# Side-chain replacements in a minibinder against transketolase

The target is transketolase from a Terrabacteria group organism, possibly a single domain of it.

Target sequence: MRNHVIDELMNLASKDKRAFLVTADLGYNVIEKFRDAFPDRYLNVGIAEQNMCSVAAGLGMEGYMVFTYSIGNFPTLRGIEQIRNNICYHNANVKILSVGGGFAYGDLGMTHHATEDIAMMRALPNMKVYVPSDEVDAVACFKEVVSFDGPAFIRMARGKEAVFHEQNDIINPSKLQRYTSVGKDINIITCGTLLGEGKKLQKMFENKGVSTGVFSVLRVKPLCNDEIKELALNSKLVITMEEHNVVGGFGGAVAEALSEIEEKHAVLYRAGLQDTYTSKIGNQDFLRDYYEMNAEKVFAHVMENYEL

Starting binder: MPKRVYDEEELRELLRKAYRIVVRRLLKKLRDGDSSLNEKLIKRVDAISAAFNLYNYDELERFVEEHS

Here is the predicted structure of the unmutated complex.
Amino acid sequence: MRNHVIDELMNLASKDKRAFLVTADLGYNVIEKFRDAFPDRYLNVGIAEQNMCSVAAGLGMEGYMVFTYSIGNFPTLRGIEQIRNNICYHNANVKILSVGGGFAYGDLGMTHHATEDIAMMRALPNMKVYVPSDEVDAVACFKEVVSFDGPAFIRMARGKEAVFHEQNDIINPSKLQRYTSVGKDINIITCGTLLGEGKKLQKMFENKGVSTGVFSVLRVKPLCNDEIKELALNSKLVITMEEHNVVGGFGGAVAEALSEIEEKHAVLYRAGLQDTYTSKIGNQDFLRDYYEMNAEKVFAHVMENYEL
Amino acid sequence: MPKRVYDEEELRELLRKAYRIVVRRLLKKLRDGDSSLNEKLIKRVDAISAAFNLYNYDELERFVEEHS
């Protein structure tokens, strides 16, 4: 995922002199090709994501399309004041590229578990929030954020995630991504790289005779509210799946959309981190299982707690 | 504390003008092939952000006037 987005940034910069990259001493083995090709449109500010965001805001106000790059929680948490006050308040043309959302750096422990970044970004006026599921989705999200002036956030995996799309698929990030028809009993909506677990979960329910759809969201803000409401109006249960705190996350955005429905509609179960800091260290698969957001744990929870 | 009342448009323009002064100097160094980062210029961007975020708008106005 990461390398595909950087290749698109390289292609953009070859055609558009507005493209500018700012880093905070991170991006080893990733950013060097941009720096070497476009030295007058690259700046490393040192280990200072706050300063990275301030410099990016100033460059944006000079007419650049500015990309910031960092890992884990650093591209958001360390600069949140500058993102809010200096980027979003001014609607500056700054695109925040984050690598390693959720548990992608699981082995590095809680300081590198980016489990609140979606909540922080979706709370900010003018910010658009993108969480691609695979490398094809990530390229489509990148092309969309280039198409407009203003702040955007793209939450990327590190790499080696499953690829669900053909390389030539036409993807509209603003639309609900549909992998099945609408389920009559359950509709599963995934955010990010949990799409593989969502697809396994859909098959597990179908094997029990439960009519189940599976979908993903690429653009969390603005959310595809009408399509989300369609799923809830036509089923008994909506399941959201996210590698993030369920408080303020993607499931929270879905809950906000469902709260606008006056008619009888599906109950919502939000699968993800259940409003706790992580205390375990391990790879992504271990942490997904321990914190009960994989297909097996979500299936067991639903079968125990919901009548279908 | 601000010594006078600012409206939202005045505050946005004040920050934009202050940033422009430093950022244009940074861009010139990059265009001239100066591979060294001027830490002083980068730190001044932070000081501009801090002055705005801490409501020290008089400092920003003086900075803009001195470099206009």

All structures and outcomes here are computational predictions, with no laboratory measurement behind them.

## V23->Q

Binder V23, in helix 1, rests against target G58, L59 and E62. With V23->Q, predicted affinity is compromised. No reliable bound structure emerges, probably because a polar amide suits this largely nonpolar spot poorly. Valine stays.

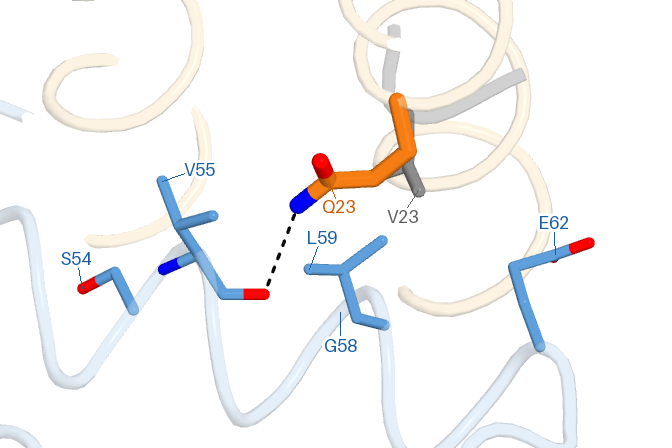
V23->Q beside target V55, G58, L59 and E62, with the old side chain gray, the new one orange and target residues blue. Throughout, dashed lines are the polar contacts of just the one model drawn; the text follows the consensus of the predictions, so the two can differ.

## L37->V and I42->L

In helix 2, binder L37 lies on target L43, and the backbone of I42 hydrogen-bonds to target N51. The mutant is predicted to hold the target more firmly. V37 only grazes target N44, while L42 keeps the backbone bond and adds packing on target V45 and N51. That packing may explain the gain, though neither replacement is tested alone. Both carry forward.

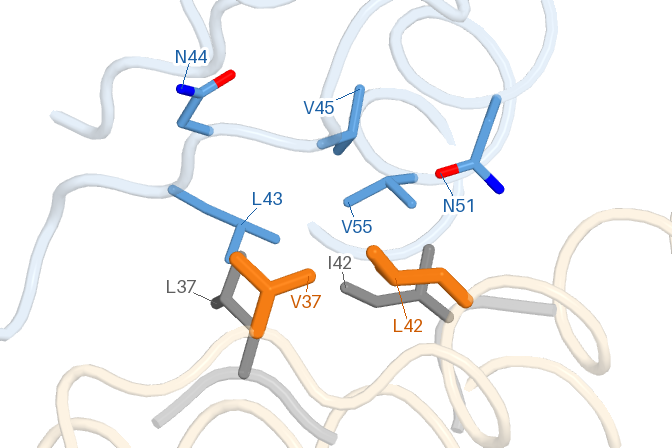
I42->L and L37->V near target L43, N44, V45 and N51.

## R16->E, Y19->F and L26->M

In helix 1, binder R16 touches target M61, Y19 covers target G58 and M61, and L26 brushes target L43. Once these replacements are made, the modelled interaction is about as strong as in the best design so far. E16 hydrogen-bonds to target H90, F19 meets target M61 and N86, and M26 reaches target V55. Helix 2 gives up some contacts, perhaps cancelling any gain. None is kept.

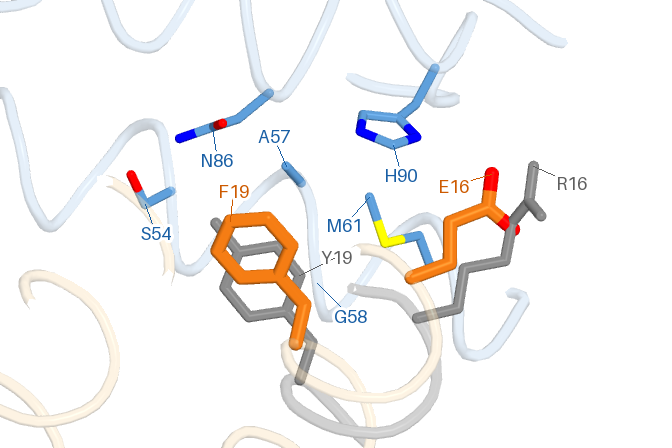
Y19->F and R16->E near target G58, M61, N86 and H90.

## R16->L, R24->A and V45->N

Binder R16 leans on target M61, R24 forms a salt bridge with target E62, and V45 sits on target S54 and V55. This mutant loses much of its predicted affinity, and its placement is uncertain. A polar asparagine against target V55 is one suspect, and the missing charge pair is another.

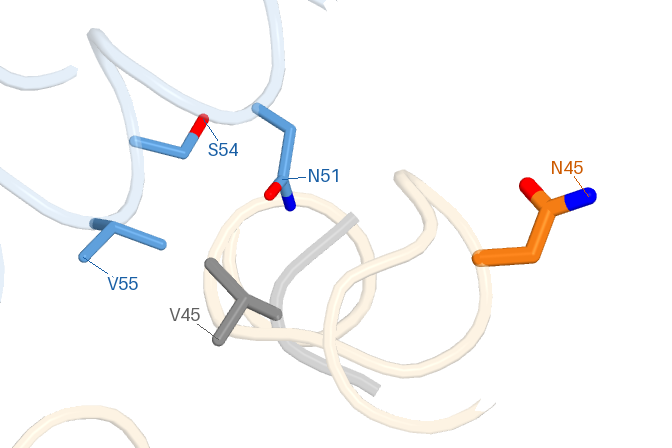
V45->N, overlaid on the earlier design's pose, with target N51, S54 and V55.

## L15->I, L27->H and L42->A

These binder leucines all touch the target: L15 at H90, L27 at F20, L59 and Y64, and L42 at V45 and N51. Against the best design so far, the prediction is far worse, with no dependable complex. Histidine brings polarity into a hydrophobic cluster and alanine removes packing surface, so either could be responsible.

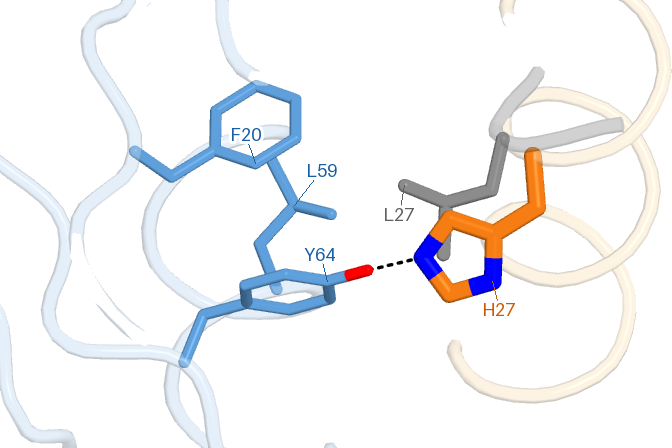
L27->H among target F20, L59 and Y64.

## V23->I

Binder V23 currently contacts target G58 and L59. With V23->I, predicted affinity improves. Isoleucine keeps both contacts and reaches target V55, although binder E8 and L30 each lose an interaction. Since this replacement stands alone, the credit is its own: one extra carbon probably fills the nonpolar space better. I23 carries forward.

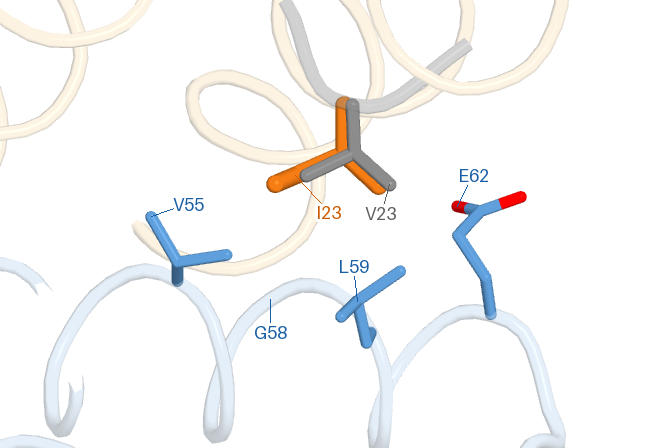
V23->I with target V55, G58, L59 and E62.

## L15->K, Y19->Q and D46->E

Binder L15 now nestles against target M61, N86 and H90. Y19 covers target G58 and M61 and hydrogen-bonds to N86, while D46 hydrogen-bonds to target N51. The mutant is expected to hold the target far less firmly, and no convincing pose is found. Trading a leucine and an aromatic ring for flexible polar side chains plausibly strips away the packing around target M61.

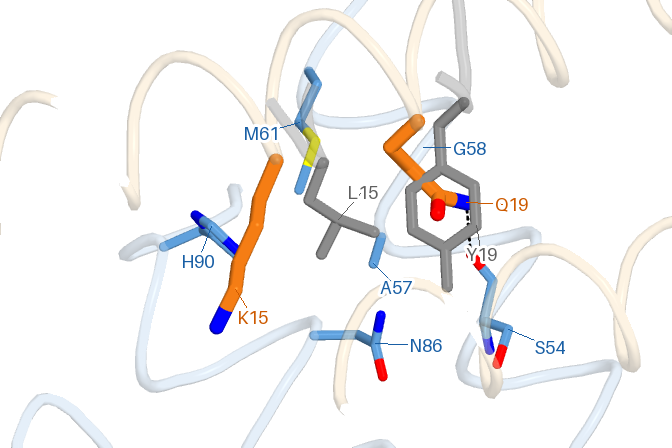
Y19->Q and L15->K near target G58, M61, N86 and H90.

## L30->F, L42->F, S49->T and N53->D

Binder L30 touches target F20, and L42 touches target V45 and N51. S49 hydrogen-bonds to target S54 and N86, and N53 bonds to target N85 while lying against E81. Once all four are replaced, the modelled interaction is severely undermined, leaving no trustworthy structure. D53 might repel target E81, or the larger side chains might crowd the interface.

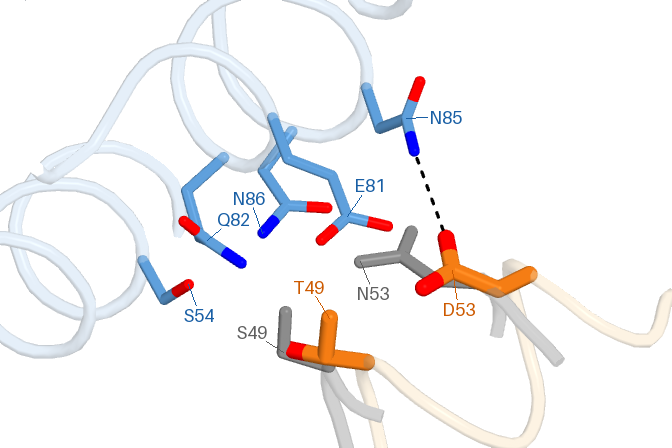
N53->D and S49->T near target S54, E81, N85 and N86.

## D46->E and S49->N

Binder D46 hydrogen-bonds to target N51, and S49 to target S54 and N86. This mutant loses a great deal of predicted affinity. Both new residues keep those bonds, so their own contacts do not explain the drop. Elsewhere, binder L15, F52 and N53 lose contact with target N86, Y89 and E81, respectively, suggesting that the longer side chains nudge the binder out of place.

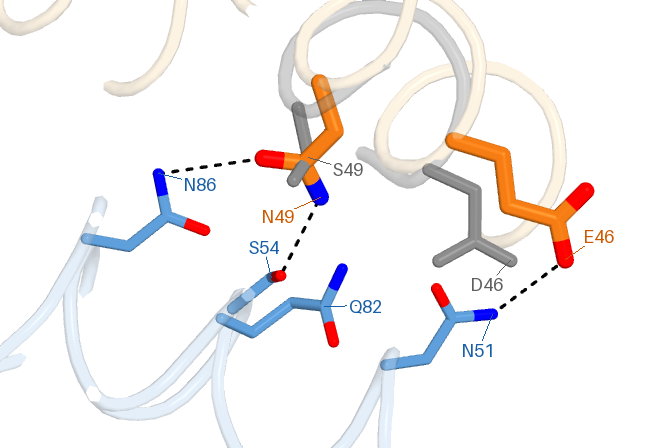
S49->N and D46->E with target N51, S54 and N86.

## I23->V, R24->D and L42->I

Binder I23 sits on target V55, G58 and L59, R24 pairs with target E62, and L42 meets target V45 and N51. The computed result falls far below the best design so far, and the binding mode is unresolved. Two replacements undo earlier accepted ones, and D24 probably adds repulsion from target E62.

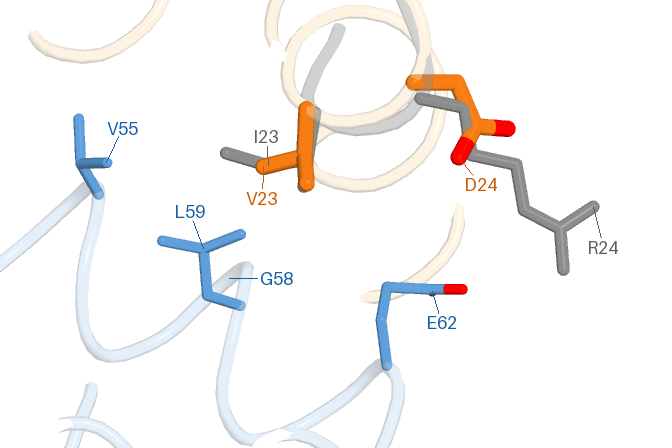
I23->V and R24->D near target V55, G58, L59 and E62.

## L11->I, D46->I and N53->K

Binder L11 skims target Y89 and H90, D46 bonds to target N51, and N53 contacts target E81 and N85. Predicted affinity is badly compromised, with no credible pose to inspect. Lysine could in principle pair with target E81, but it may fit poorly where the shorter amide bonds to N85. The other replacements could also contribute.

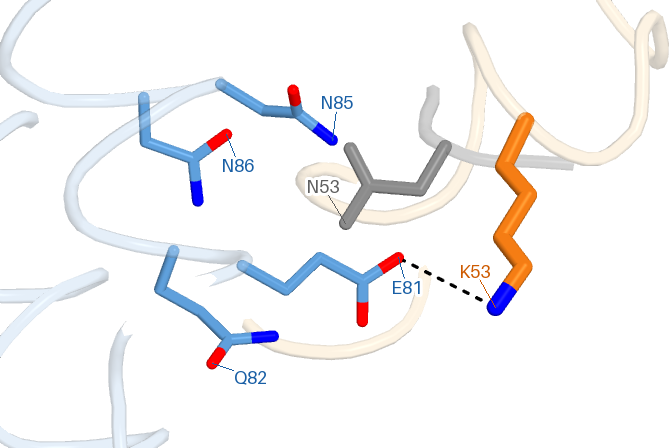
N53->K beside target E81, N85 and N86.

## L15->A, R20->Y and L27->M

Binder L15 contacts target M61, N86 and H90, R20 makes a salt bridge to target E62, and L27 sits among target F20, L59 and Y64. The mutant is predicted to hold the target less firmly. A15 only just reaches target H90, and M27 loses target Y64. Y20 still touches target E62, but both salt bridges to it disappear. Thinner hydrophobic packing is a likely contributor.

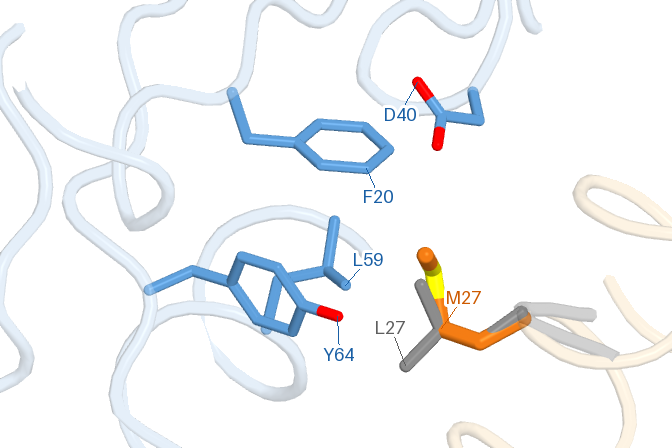
L27->M with target F20, L59 and Y64.

## Y19->F, V37->A and A50->D

Binder Y19 lies over target G58 and M61 and hydrogen-bonds to N86. V37 grazes target N44, and A50 has no consistent partner. With these replacements, the modelled interaction is strengthened. F19 touches all three of tyrosine's partners, so the hydroxyl appears dispensable. Neither A37 nor D50 steadily contacts the target, and F19 also appeared in an earlier neutral mutant, so the source of the gain is unclear. All three carry forward.

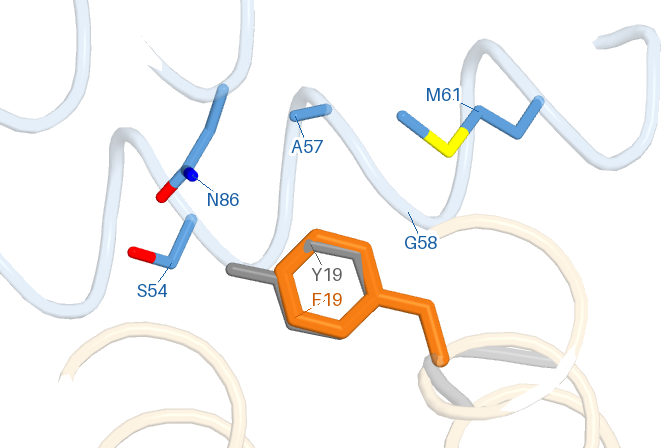
Y19->F against target G58, M61 and N86.

## E8->A, N38->S, V45->I and F52->Y

Binder E8 brushes target Y89, N38 makes no lasting contact, V45 rests on target S54 and V55, and F52 touches target Y89. This mutant roughly keeps its predicted affinity. A8 and S38 change little, I45 retains valine's partners, and Y52 hydrogen-bonds to target H90, while binder L15 slips off target M61 and N86. Gains and losses may balance, and none of the replacements is kept.

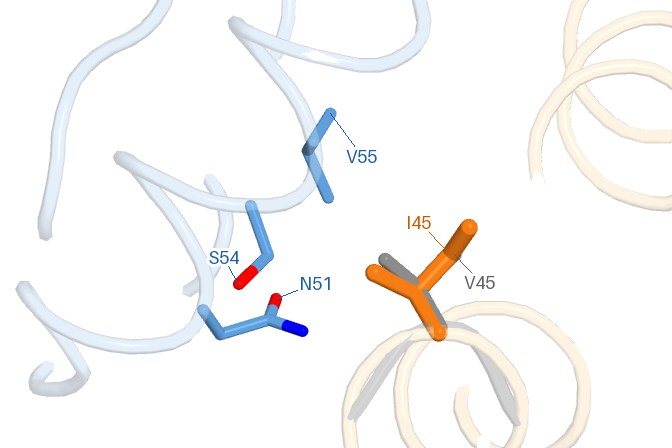
V45->I with target N51, S54 and V55.

## R12->E, I23->M and L26->V

Binder R12 hydrogen-bonds to the backbone of target Y89 and leans on H90. I23 covers target V55, G58 and L59, and L26 touches target L43. Relative to the best design so far, the prediction is much worse, and the binder finds no well-defined position. Glutamate cannot donate arginine's hydrogen bond, and the two hydrophobic replacements may spoil the fit.

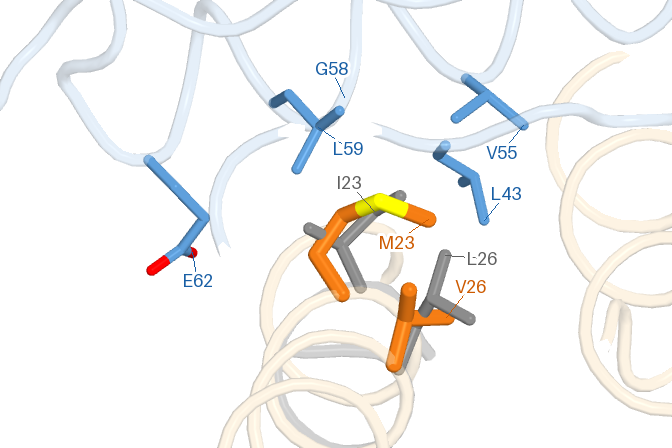
I23->M and L26->V near target L43, V55, G58 and L59.

## L15->V, R24->N and D46->N

Binder L15 contacts target M61, N86 and H90, R24 pairs with target E62, and D46 bonds to target N51. Predicted affinity is compromised. V15 retains only target H90, N24 hardly reaches target E62, and N46 preserves aspartate's contacts. As with A15, shortening the leucine probably costs useful packing, although the lost salt bridge may matter too.

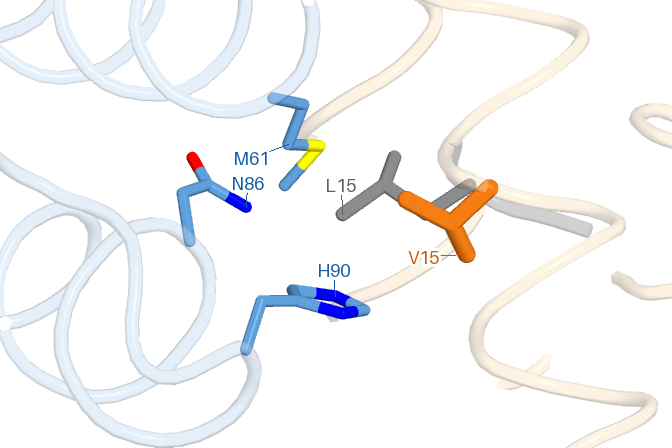
L15->V with target M61, N86 and H90.

## R12->K, R20->H, D46->A and L54->A

Binder R12 bonds to the target Y89 backbone and touches H90, R20 pairs with target E62, and D46 bonds to target N51. L54 has no regular target contact. The mutant is predicted to hold the target more firmly. K12 lies against target Y89 and H90, H20 hydrogen-bonds to target E62, A46 scarcely touches target N51, and A54 stays off the interface.

Binder I23 gains contact with target E62 as R24 loses it. Neither salt bridge survives, so neither appears essential. Closer packing may compensate, but no single replacement can be credited. All four are kept.

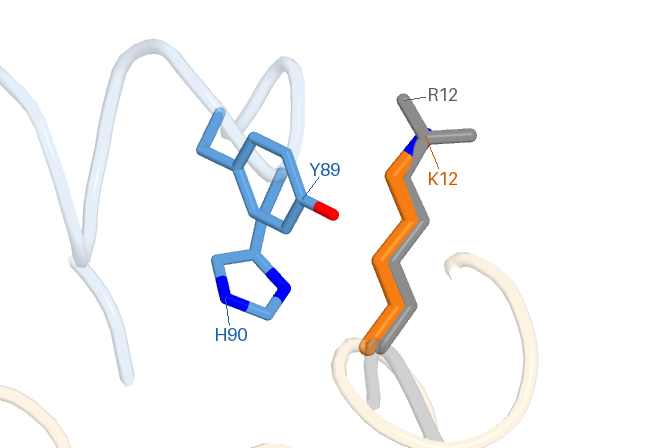
R12->K beside target Y89 and H90.

## The final design

This last mutant is the best overall, with a confidently modelled interface and predicted binding far better than that of the starting binder. It carries R12->K, Y19->F, R20->H, V23->I, L37->A, I42->L, D46->A, A50->D and L54->A.

Final binder: MPKRVYDEEELKELLRKAFHIVIRRLLKKLRDGDSSANEKLLKRVAAISDAFNAYNYDELERFVEEHS

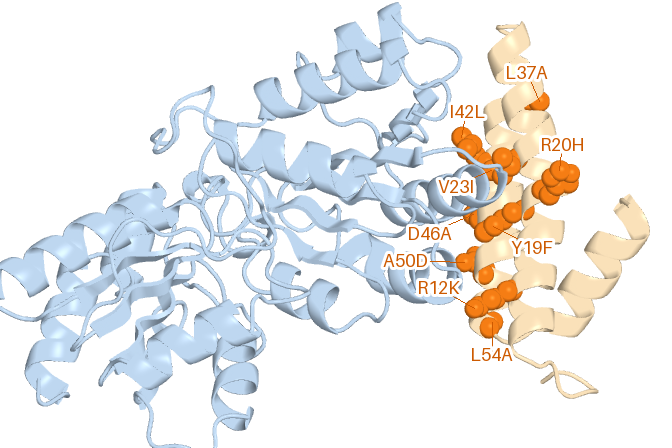
The final complex, with the target pale blue, the binder pale orange and side chains that differ from the start as orange spheres.

## What this target wants from a binder

The predictions favor a hydrophobic face on binder helix 1: leucine at 15 against target M61, N86 and H90, an aromatic ring at 19 over target G58 and M61, isoleucine at 23 on target V55, G58 and L59, and leucine at 27 among target F20, L59 and Y64. Only position 23 is tested alone, so the other preferences are less certain.

On binder helix 2, they favor leucine at 42 against target V45, and valine or isoleucine at 45 on target S54 and V55. Compact polar residues suit the rest: S49 bonds to target S54 and N86, and N53 to target N85. Binder positions 12 and 20 accept lysine and histidine, and 46 can do without its hydrogen bond.

The predictions argue against polar residues on the hydrophobic face, shorter side chains at binder 15, larger ones at 49, a charge at 53, and an acid at 24 facing target E62.